Designing a nanobody against CbiX

A surface that mixes opposite charges with exposed aromatic rings poses a chemical problem: a binder must cover the rings while replacing the water it strips from the polar groups. The bacterial cobalamin biosynthesis protein CbiX presents such a surface, and the binder here is a nanobody. All structures and binding effects that follow are computed predictions, not experimental findings.

The target sequence is: MDVRRFLKGMDKNQNAAVLIVGHGSTVNPDSSAPTWIHAREIQGRKIFGDVRCAFWKEEPSLRDARFFFDDKTIRKVFVVPNFISEGYFTQAVIPRELELKGPVTTRANGQISNQWATTRL

The starting nanobody is: QVQLVESGGGLVQAGGSLRLSCAASGIDIEDLDMAWYRQDPGKQRALVARINTEGNTYYDDSVKGRFTISRDNAKNTVHLQMNSLKPEDTAVYYCNAYDRSGVRYYWGQGTQVTVSS

Here is the predicted structure of the unmutated complex.
């Protein structure tokens, strides 16, 4: 993932959040470090109100990620897969675990409602 | 050094109650999203309850109406009131904090909750 390319032309929007999704590893805890580095780079630009990571094989888990954004000011969540290619994980696993139902999914969690969309390189 | 220390776990009969506490040091929880996770043997930790900096809460469906998360920013503590406990609530419970500005999670060492039938 190229953070500079992802951020090109984006205006500050504190009502938007980013969820970067990586694979992770149960045997090498350093496998998630590049994803956290990207997240901290994005947060340092102060474009978004919230920047988080989720992983298939590590914590915080992709299984819980649909519940991460409970701030009323977050109206949109960009889901950014941290993979080189679109494969089974990006096309099937991420949409399944995040309950995505097309290019834009509206999600309610208690009194909070926001839109989720996958963004590609 | 940031440290989260859980307490209040133990053995309780089904239908009983426990109150878990998480004391934070080295950081003010006022600026943190706080949570409780549980871990079953051989599984990843799973979210049980969360409370953000504004007091908004989330609960897993399995604990709604039975568990209550709360924060006391003045005492730098977070609690999980666990009522109507069931044997399936048996797990190690972890306190968790998320720092949005630092993009970093912190974890406690966990406290055992055991619910006997």
């Amino acid at each position: 993932m190229d953070v500079r390319r992802f951020l090109k032309g984006m205006d500050k929007n504190q009502n938007a959040a980013v969820l970067i999704v990586g694979h992770g590893s149960t045997v090498n805890p350093d496998s998630s470090a590049p994803t956290w580095i990207h997240a901290r780079e994005i947060q340092g630009r102060k474009i978004f109100g919230d920047v988080r990571c989720a992983f298939w094989k590590e914590e915080p888990s992709l299984r819980d990620a649909r519940f991460f954004f409970d701030d009323k000011t977050i109206r949109k969540v960009f889901v950014v897969p941290n993979f080189i290619s679109e494969g089974y994980f990006t096309q099937a696993v991420i949409p399944r675990e995040l309950e995505l139902k097309g290019p834009v999914t509206t999600r309610a969690n208690g009194q909070i409602s926001n839109q989720w969309a996958t963004t590609r390189l | 050094q940031v440290q989260l220390v859980e307490s209040g776990g133990g053995l309780v009969q089904a239908g009983g109650s426990l109150r878990l506490s998480c004391a934070a040091s080295g950081i003010d929880i006022e600026d943190l999203d706080m949570a409780w996770y549980r871990q079953d043997p051989g599984k990843q930790r799973a979210l049980v309850a969360r409370i953000n900096t504004e007091g908004n809460t989330y609960y897993d469906d399995s604990v709604k109406g039975r568990f209550t998360i709360s924060r006391d920013n003045a005492k730098n503590t977070v609690h999980l009131q666990m009522n109507s406990l069931k044997p399936e609530d048996t797990a190690v419970y972890y306190c968790n904090a998320y720092d949005r500005s630092g993009v970093r999670y912190y974890w406690g060492q966990g406290t055992q909750v055991t619910v006997s039938s």

Residues are numbered sequentially along each chain, not by an antibody convention. Every substitution is in the nanobody, and each mutant is built on and compared with the current lead, initially the starting design. In that design, the CDR2 loop lies against target Phe67 through Asp71, and CDR3 reaches the helix carrying target Trp36 and the strand carrying target Asp50 and Arg52.

The mutant with serine in place of Tyr98 is predicted to perform far worse than the current lead. This CDR3 tyrosine rests against target Arg52 and hydrogen-bonds to the backbone of target Val51. With serine, no reliable complex emerges, perhaps because so short a side chain reaches neither partner.

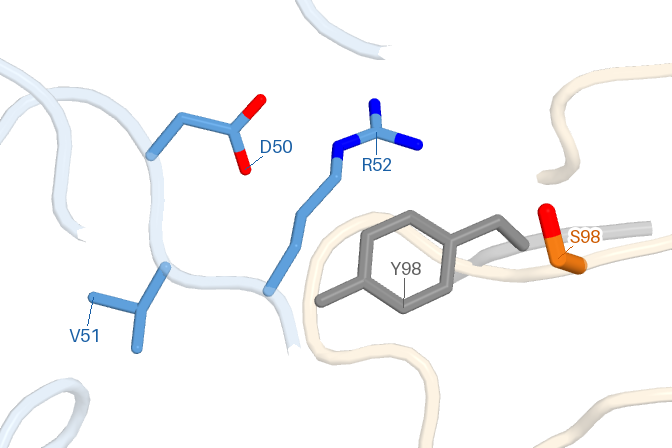
Serine in place of Tyr98 near target Asp50, Val51 and Arg52, with the old side chain gray, the new one orange and target residues blue. Only one of the repeated predictions is pictured each time, with dashes for its possible hydrogen bonds; the text counts only contacts that most of the models share.

The binder bearing tryptophan in place of Val103 is expected to underperform the lead by a wide margin. The CDR3 valine nestles among Trp36, Ala39, Arg40 and Gln43 of the target helix. The mutant has no dependable binding orientation, which suggests that an indole is too bulky here.

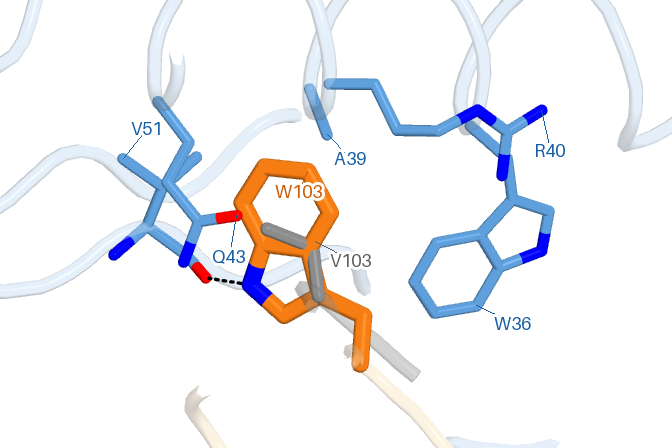
Tryptophan in place of Val103, with target Trp36, Ala39, Arg40, Gln43 and Val51.

Glutamine in place of Tyr58, phenylalanine in place of Tyr98 and aspartate in place of Tyr105 together leave predicted binding about the same. Gln58 keeps contact with target Phe67 and adds target Asp70. Phe98 still lies on target Arg52 but lacks the hydroxyl for the backbone hydrogen bond, while Asp105 largely withdraws from target Trp36 and Pro60. Gains and losses may cancel, and the lead stands.

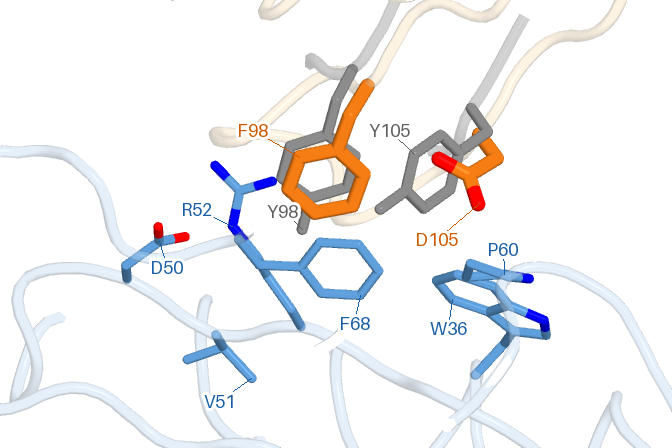
Phenylalanine in place of Tyr98 and aspartate in place of Tyr105, with target Trp36, Arg52 and Pro60.

A mutant with threonine in place of Asp28, glutamate in place of Leu32 and asparagine in place of Gly102 is predicted to perform better, and becomes the current lead. Neither CDR1 position has a lasting target contact, and position 102 only grazes target Arg40 before and after. Nanobody Arg104 now leans on that arginine, but the contacts scarcely explain the gain, and no single substitution can be credited.

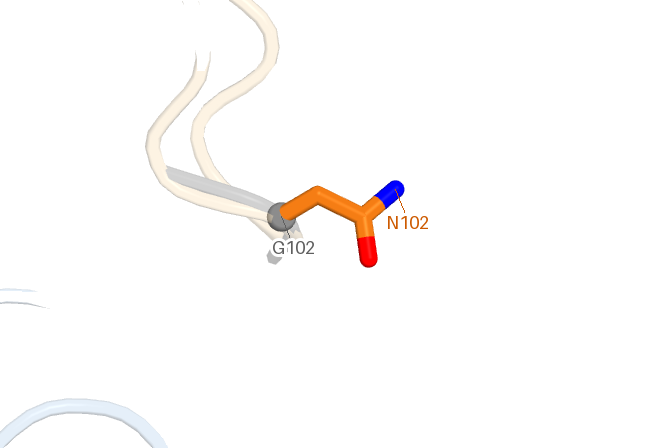
Asparagine in place of Gly102, with no target residue close enough to draw.

The binder bearing histidine in place of both Asn52 and Asn56, and glutamate in place of Asn102, underperforms the lead in the model. His52 loses the asparagine's hydrogen bond to target Asp70, although His56 keeps its bond to that residue's backbone and Glu102 gains a backbone bond to target Arg40. Framework bonds to target Glu59 and Asp64 also vanish, suggesting that the whole nanobody sits differently.

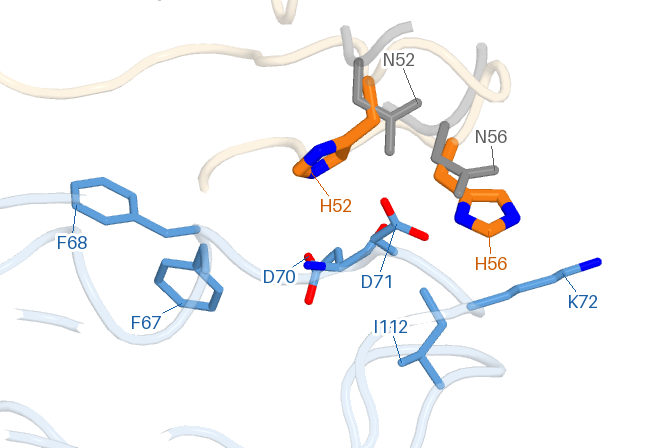
Histidine in place of Asn52 and Asn56, with target Phe67, Phe68, Asp70 and Ile112.

Phenylalanine in place of Arg100 reduces predicted binding. The CDR3 arginine forms salt bridges with target Asp50 and Asp71, despite lying near the like charge of target Arg52. The ring packs against target Asp50 and Arg52 but cannot pair with a carboxylate, which probably accounts for the loss.

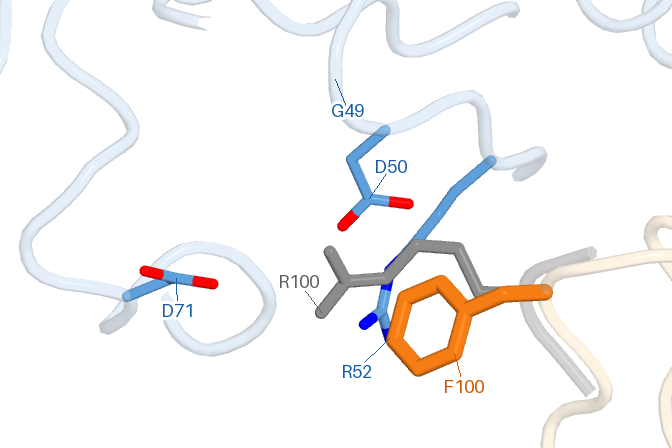
Phenylalanine in place of Arg100, with target Asp50, Arg52 and Asp71.

The mutant with glutamine in place of Tyr58, this time alone, is predicted to perform better and becomes the lead. Tyrosine simply rests on target Phe67. Glutamine keeps that contact, touches target Asn109, and hydrogen-bonds to target Asp70 and the Phe67 backbone. A flexible amide seems well suited to the polar groups around the target's ring.

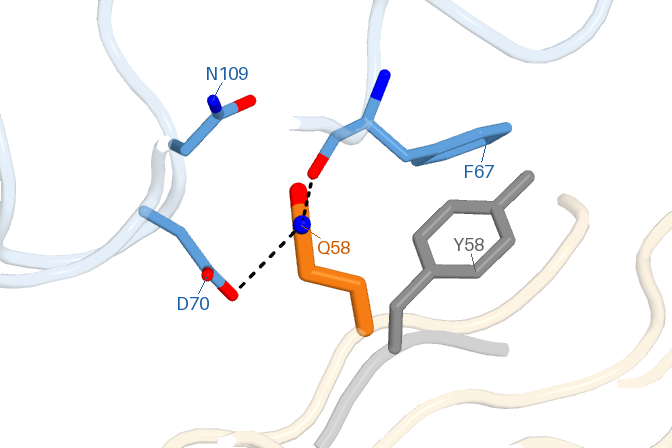
Glutamine in place of Tyr58, with target Phe67, Asp70 and Asn109.

The binder bearing glycine in place of Ser101 is expected to perform like the lead and is not retained. Either CDR3 residue only brushes target Gln43, so the serine hydroxyl appears dispensable.

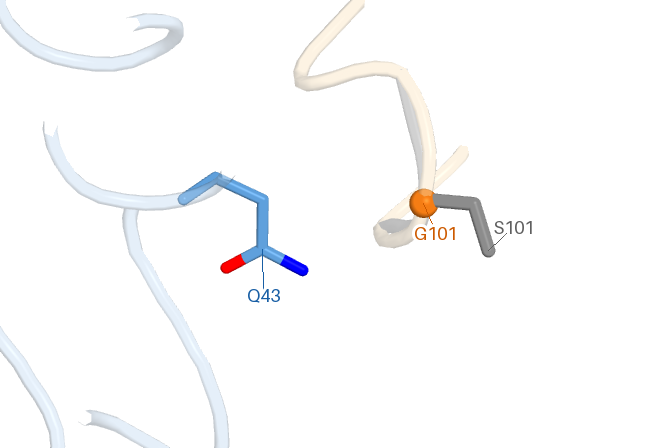
Glycine in place of Ser101, with target Gln43.

Tryptophan in place of Glu54 lowers computed binding. This CDR2 glutamate sits close to the like charge of target Asp71, yet hydrogen-bonds to the backbone of target Lys72. Tryptophan packs against both and bonds to Asp71 instead, while nanobody Tyr105 loses contact with target Trp36. Relieving the apparent repulsion may not repay these losses.

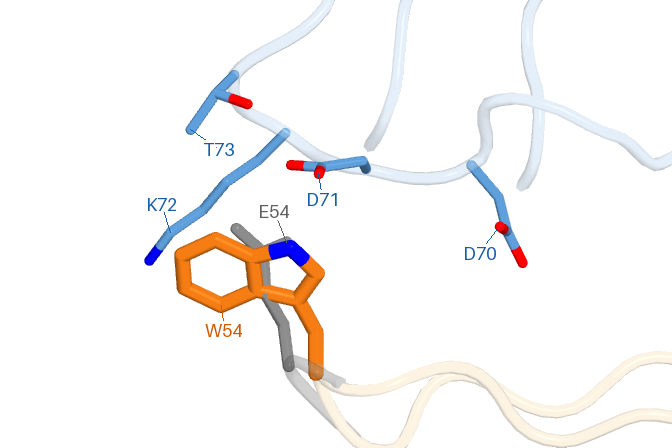
Tryptophan in place of Glu54, with target Asp70, Asp71 and Lys72.

A mutant with aspartate in place of Asn52, lysine in place of Arg100 and glycine in place of Asn102 is predicted to perform far worse. Asp52 brings negative charge toward target Asp70 and Asp71 and loses the amide's hydrogen bonds to them. Lys100, though positive, makes neither of arginine's salt bridges, and Gly102 drops a backbone bond to target Arg40. Any of these could contribute.

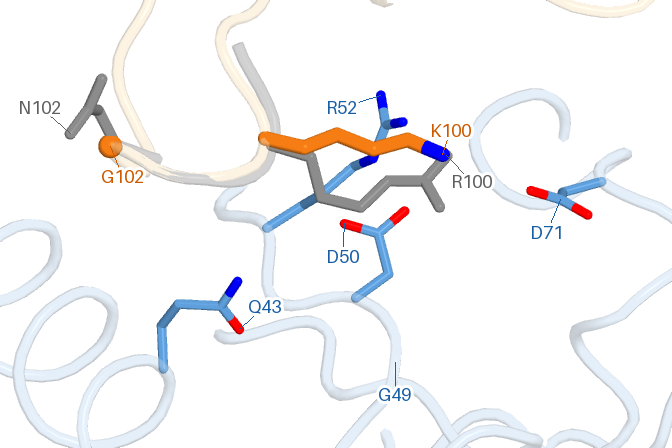
Lysine in place of Arg100 and glycine in place of Asn102, with target Gln43, Asp50, Arg52 and Asp71.

The binder bearing leucine in place of Gln58 is expected to underperform the lead. Like the original tyrosine, leucine touches target Phe67 without hydrogen-bonding to its backbone or to target Asp70. The comparison strengthens the inference that glutamine's advantage lies in its amide.

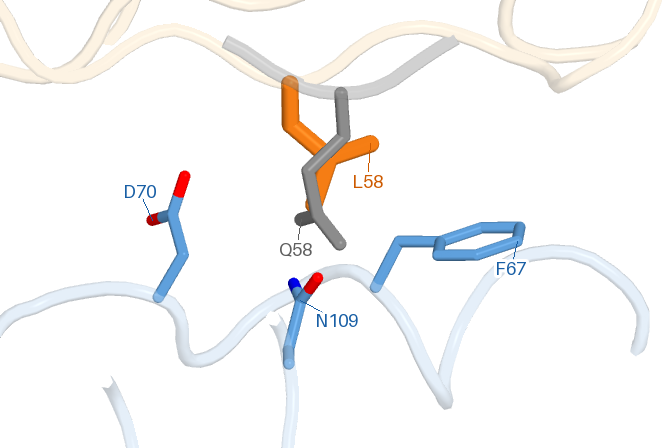
Leucine in place of Gln58, with target Phe67, Asp70 and Asn109.

Glycine in place of Arg50 does little to predicted binding, and the lead is unchanged. This CDR2 arginine packs on target Phe67, bonds to its backbone and forms a salt bridge with target Asp70, and glycine does none of this. The cost of desolvating the arginine near target Arg52 may offset those contacts, so a salt bridge need not be a net gain.

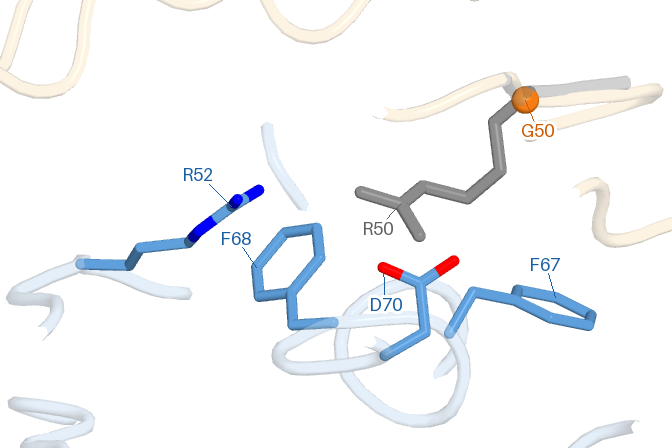
Glycine in place of Arg50, with target Arg52, Phe67, Phe68 and Asp70.

A mutant with lysine in place of Tyr59, isoleucine in place of Arg100 and glycine in place of Val103 performs far worse in the model, which finds no trustworthy complex. Tyr59 hardly meets the target, but the other substitutions remove the charge that pairs with target Asp50 and Asp71 and the side chain that fits against the helix. Their separate costs are unknown.

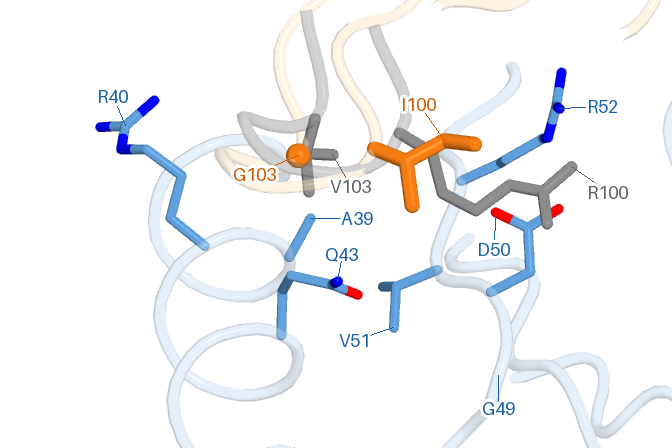
Isoleucine in place of Arg100 and glycine in place of Val103, with target Ala39, Arg40, Gln43, Asp50 and Arg52.

The binder bearing lysine in place of Asn52 is predicted to fall far short of the lead. Lysine gains a salt bridge with target Asp70 and bonds to the backbone of target Phe67 and Phe68, but abandons asparagine's bond to target Asp71. Framework bonds to target Glu59 and Asp64 disappear, as in the histidine-containing mutant. A longer side chain here plausibly displaces the nanobody, even when its charge is complementary.

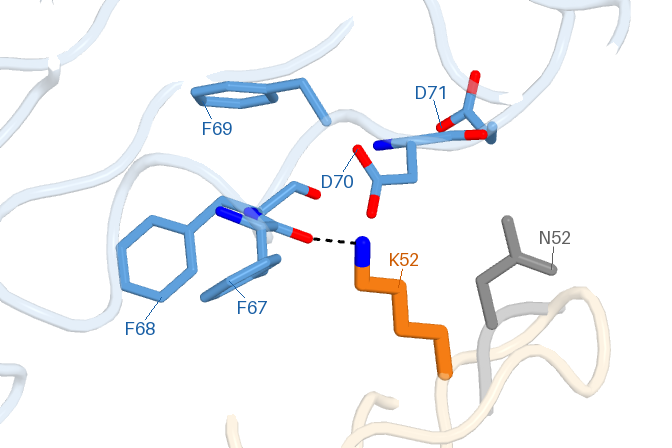
Lysine in place of Asn52, with target Phe67, Phe68, Asp70 and Asp71.

Histidine in place of Gln58, tryptophan in place of Tyr98 and glutamate in place of Val103 together sharply reduce predicted binding. The original residues engage target Phe67 and Asp70, the strand and the helix, respectively. The mutant yields no credible arrangement, so added bulk at 98 and charge at 103 are suspects only.

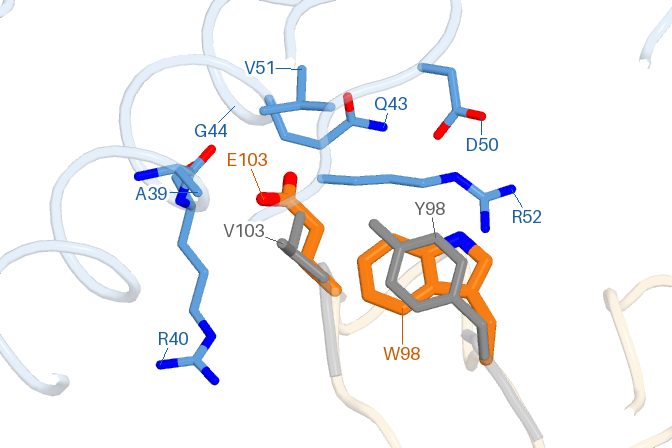
Glutamate in place of Val103 and tryptophan in place of Tyr98, overlaid on the earlier design's pose, with target Ala39, Arg40, Gln43, Val51 and Arg52.

The mutant with glutamate in place of Arg100 is predicted to perform worse than the lead. The backbone bond to target Gln43 survives, but both salt bridges go and a negative charge now faces target Asp50. As with phenylalanine, the missing ion pairs are the likely cause.

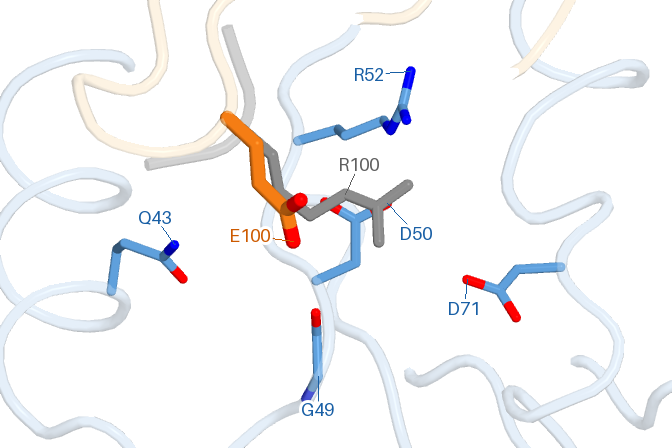
Glutamate in place of Arg100, with target Gln43, Asp50, Arg52 and Asp71.

The binder bearing leucine in place of Tyr105 is expected to outperform the current lead, and replaces it. Both CDR3 side chains pack against target Trp36 and Pro60. With leucine, nanobody Trp107 gains contact with target Glu59 and nanobody Arg50 with target Phe68, so the smaller residue may let the surfaces settle together.

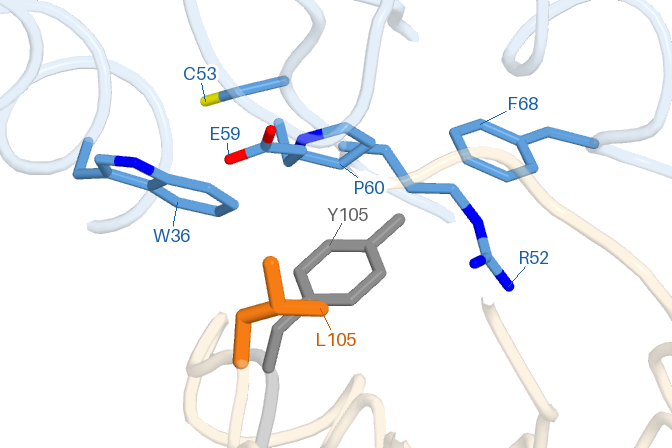
Leucine in place of Tyr105, with target Trp36, Glu59, Pro60 and Phe68.

Arginine in place of Asp33, alanine in place of Glu54 and arginine in place of Asn56 together greatly weaken computed binding, leaving no well-defined complex. Asp33, in CDR1, forms a salt bridge with target Arg52, which charge reversal would turn into repulsion. The other two residues hydrogen-bond to target Lys72 and Asp70, respectively, so the blame cannot be assigned.

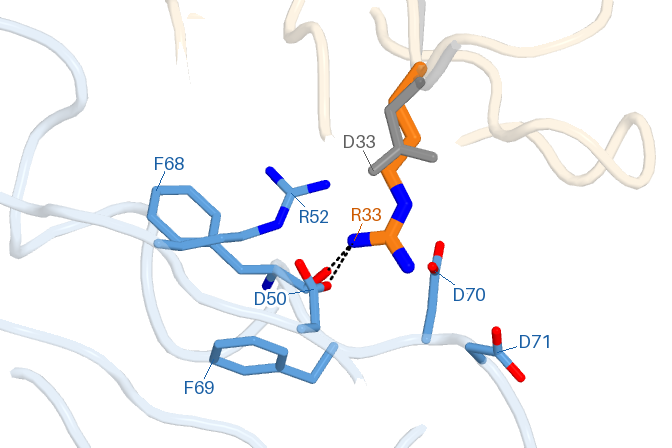
Arginine in place of Asp33, with target Asp50, Arg52, Asp70 and Asp71.

The mutant with glutamine in place of Leu105 is predicted to perform on par with the lead, and leucine stays. Glutamine still packs on target Trp36 and Pro60 and adds a hydrogen bond to the backbone of target Glu59. Size and reach apparently matter more here than hydrophobicity.

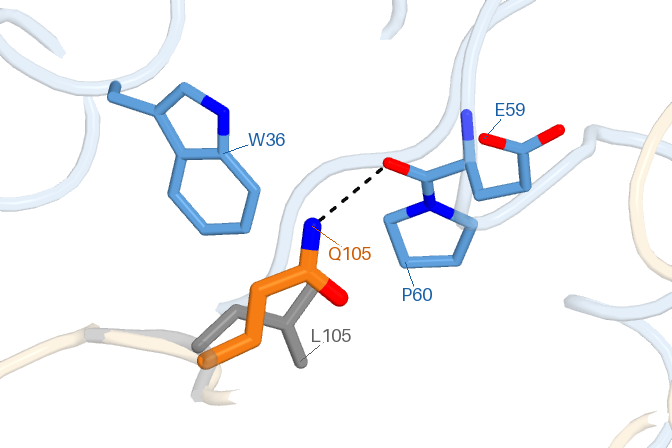
Glutamine in place of Leu105, with target Trp36, Glu59 and Pro60.

The best design overall carries Thr28, Glu32, Gln58, Asn102 and Leu105, and is predicted to bind far better than the starting nanobody.

Its sequence is: QVQLVESGGGLVQAGGSLRLSCAASGITIEDEDMAWYRQDPGKQRALVARINTEGNTQYDDSVKGRFTISRDNAKNTVHLQMNSLKPEDTAVYYCNAYDRSNVRLYWGQGTQVTVSS

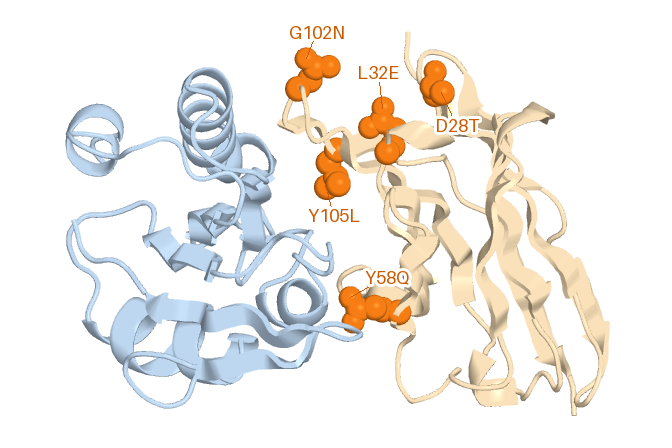
The final complex, with the target pale blue, the nanobody pale orange and side chains that differ from the start as orange spheres.

For this target, the predictions favor a close-fitting CDR3: tyrosine at 98 against target Val51 and Arg52, arginine at 100 between target Asp50 and Asp71, compact valine at 103 against the helix, and medium-sized leucine or glutamine at 105 on target Trp36 and Pro60. In CDR2 they favor neutral amides around target Asp70, particularly Asn52 and Gln58, with glutamate preferred to tryptophan at 54. Nanobody Asp33 and the framework contacts with target Glu59 and Asp64 seem worth preserving, though neither is tested alone, whereas nanobody Arg50 and Ser101 tolerate glycine. The changes to avoid are a very small residue at 98, a bulky one at 103, a neutral or acidic one at 100, a long cation at 52 and a purely nonpolar side chain at 58.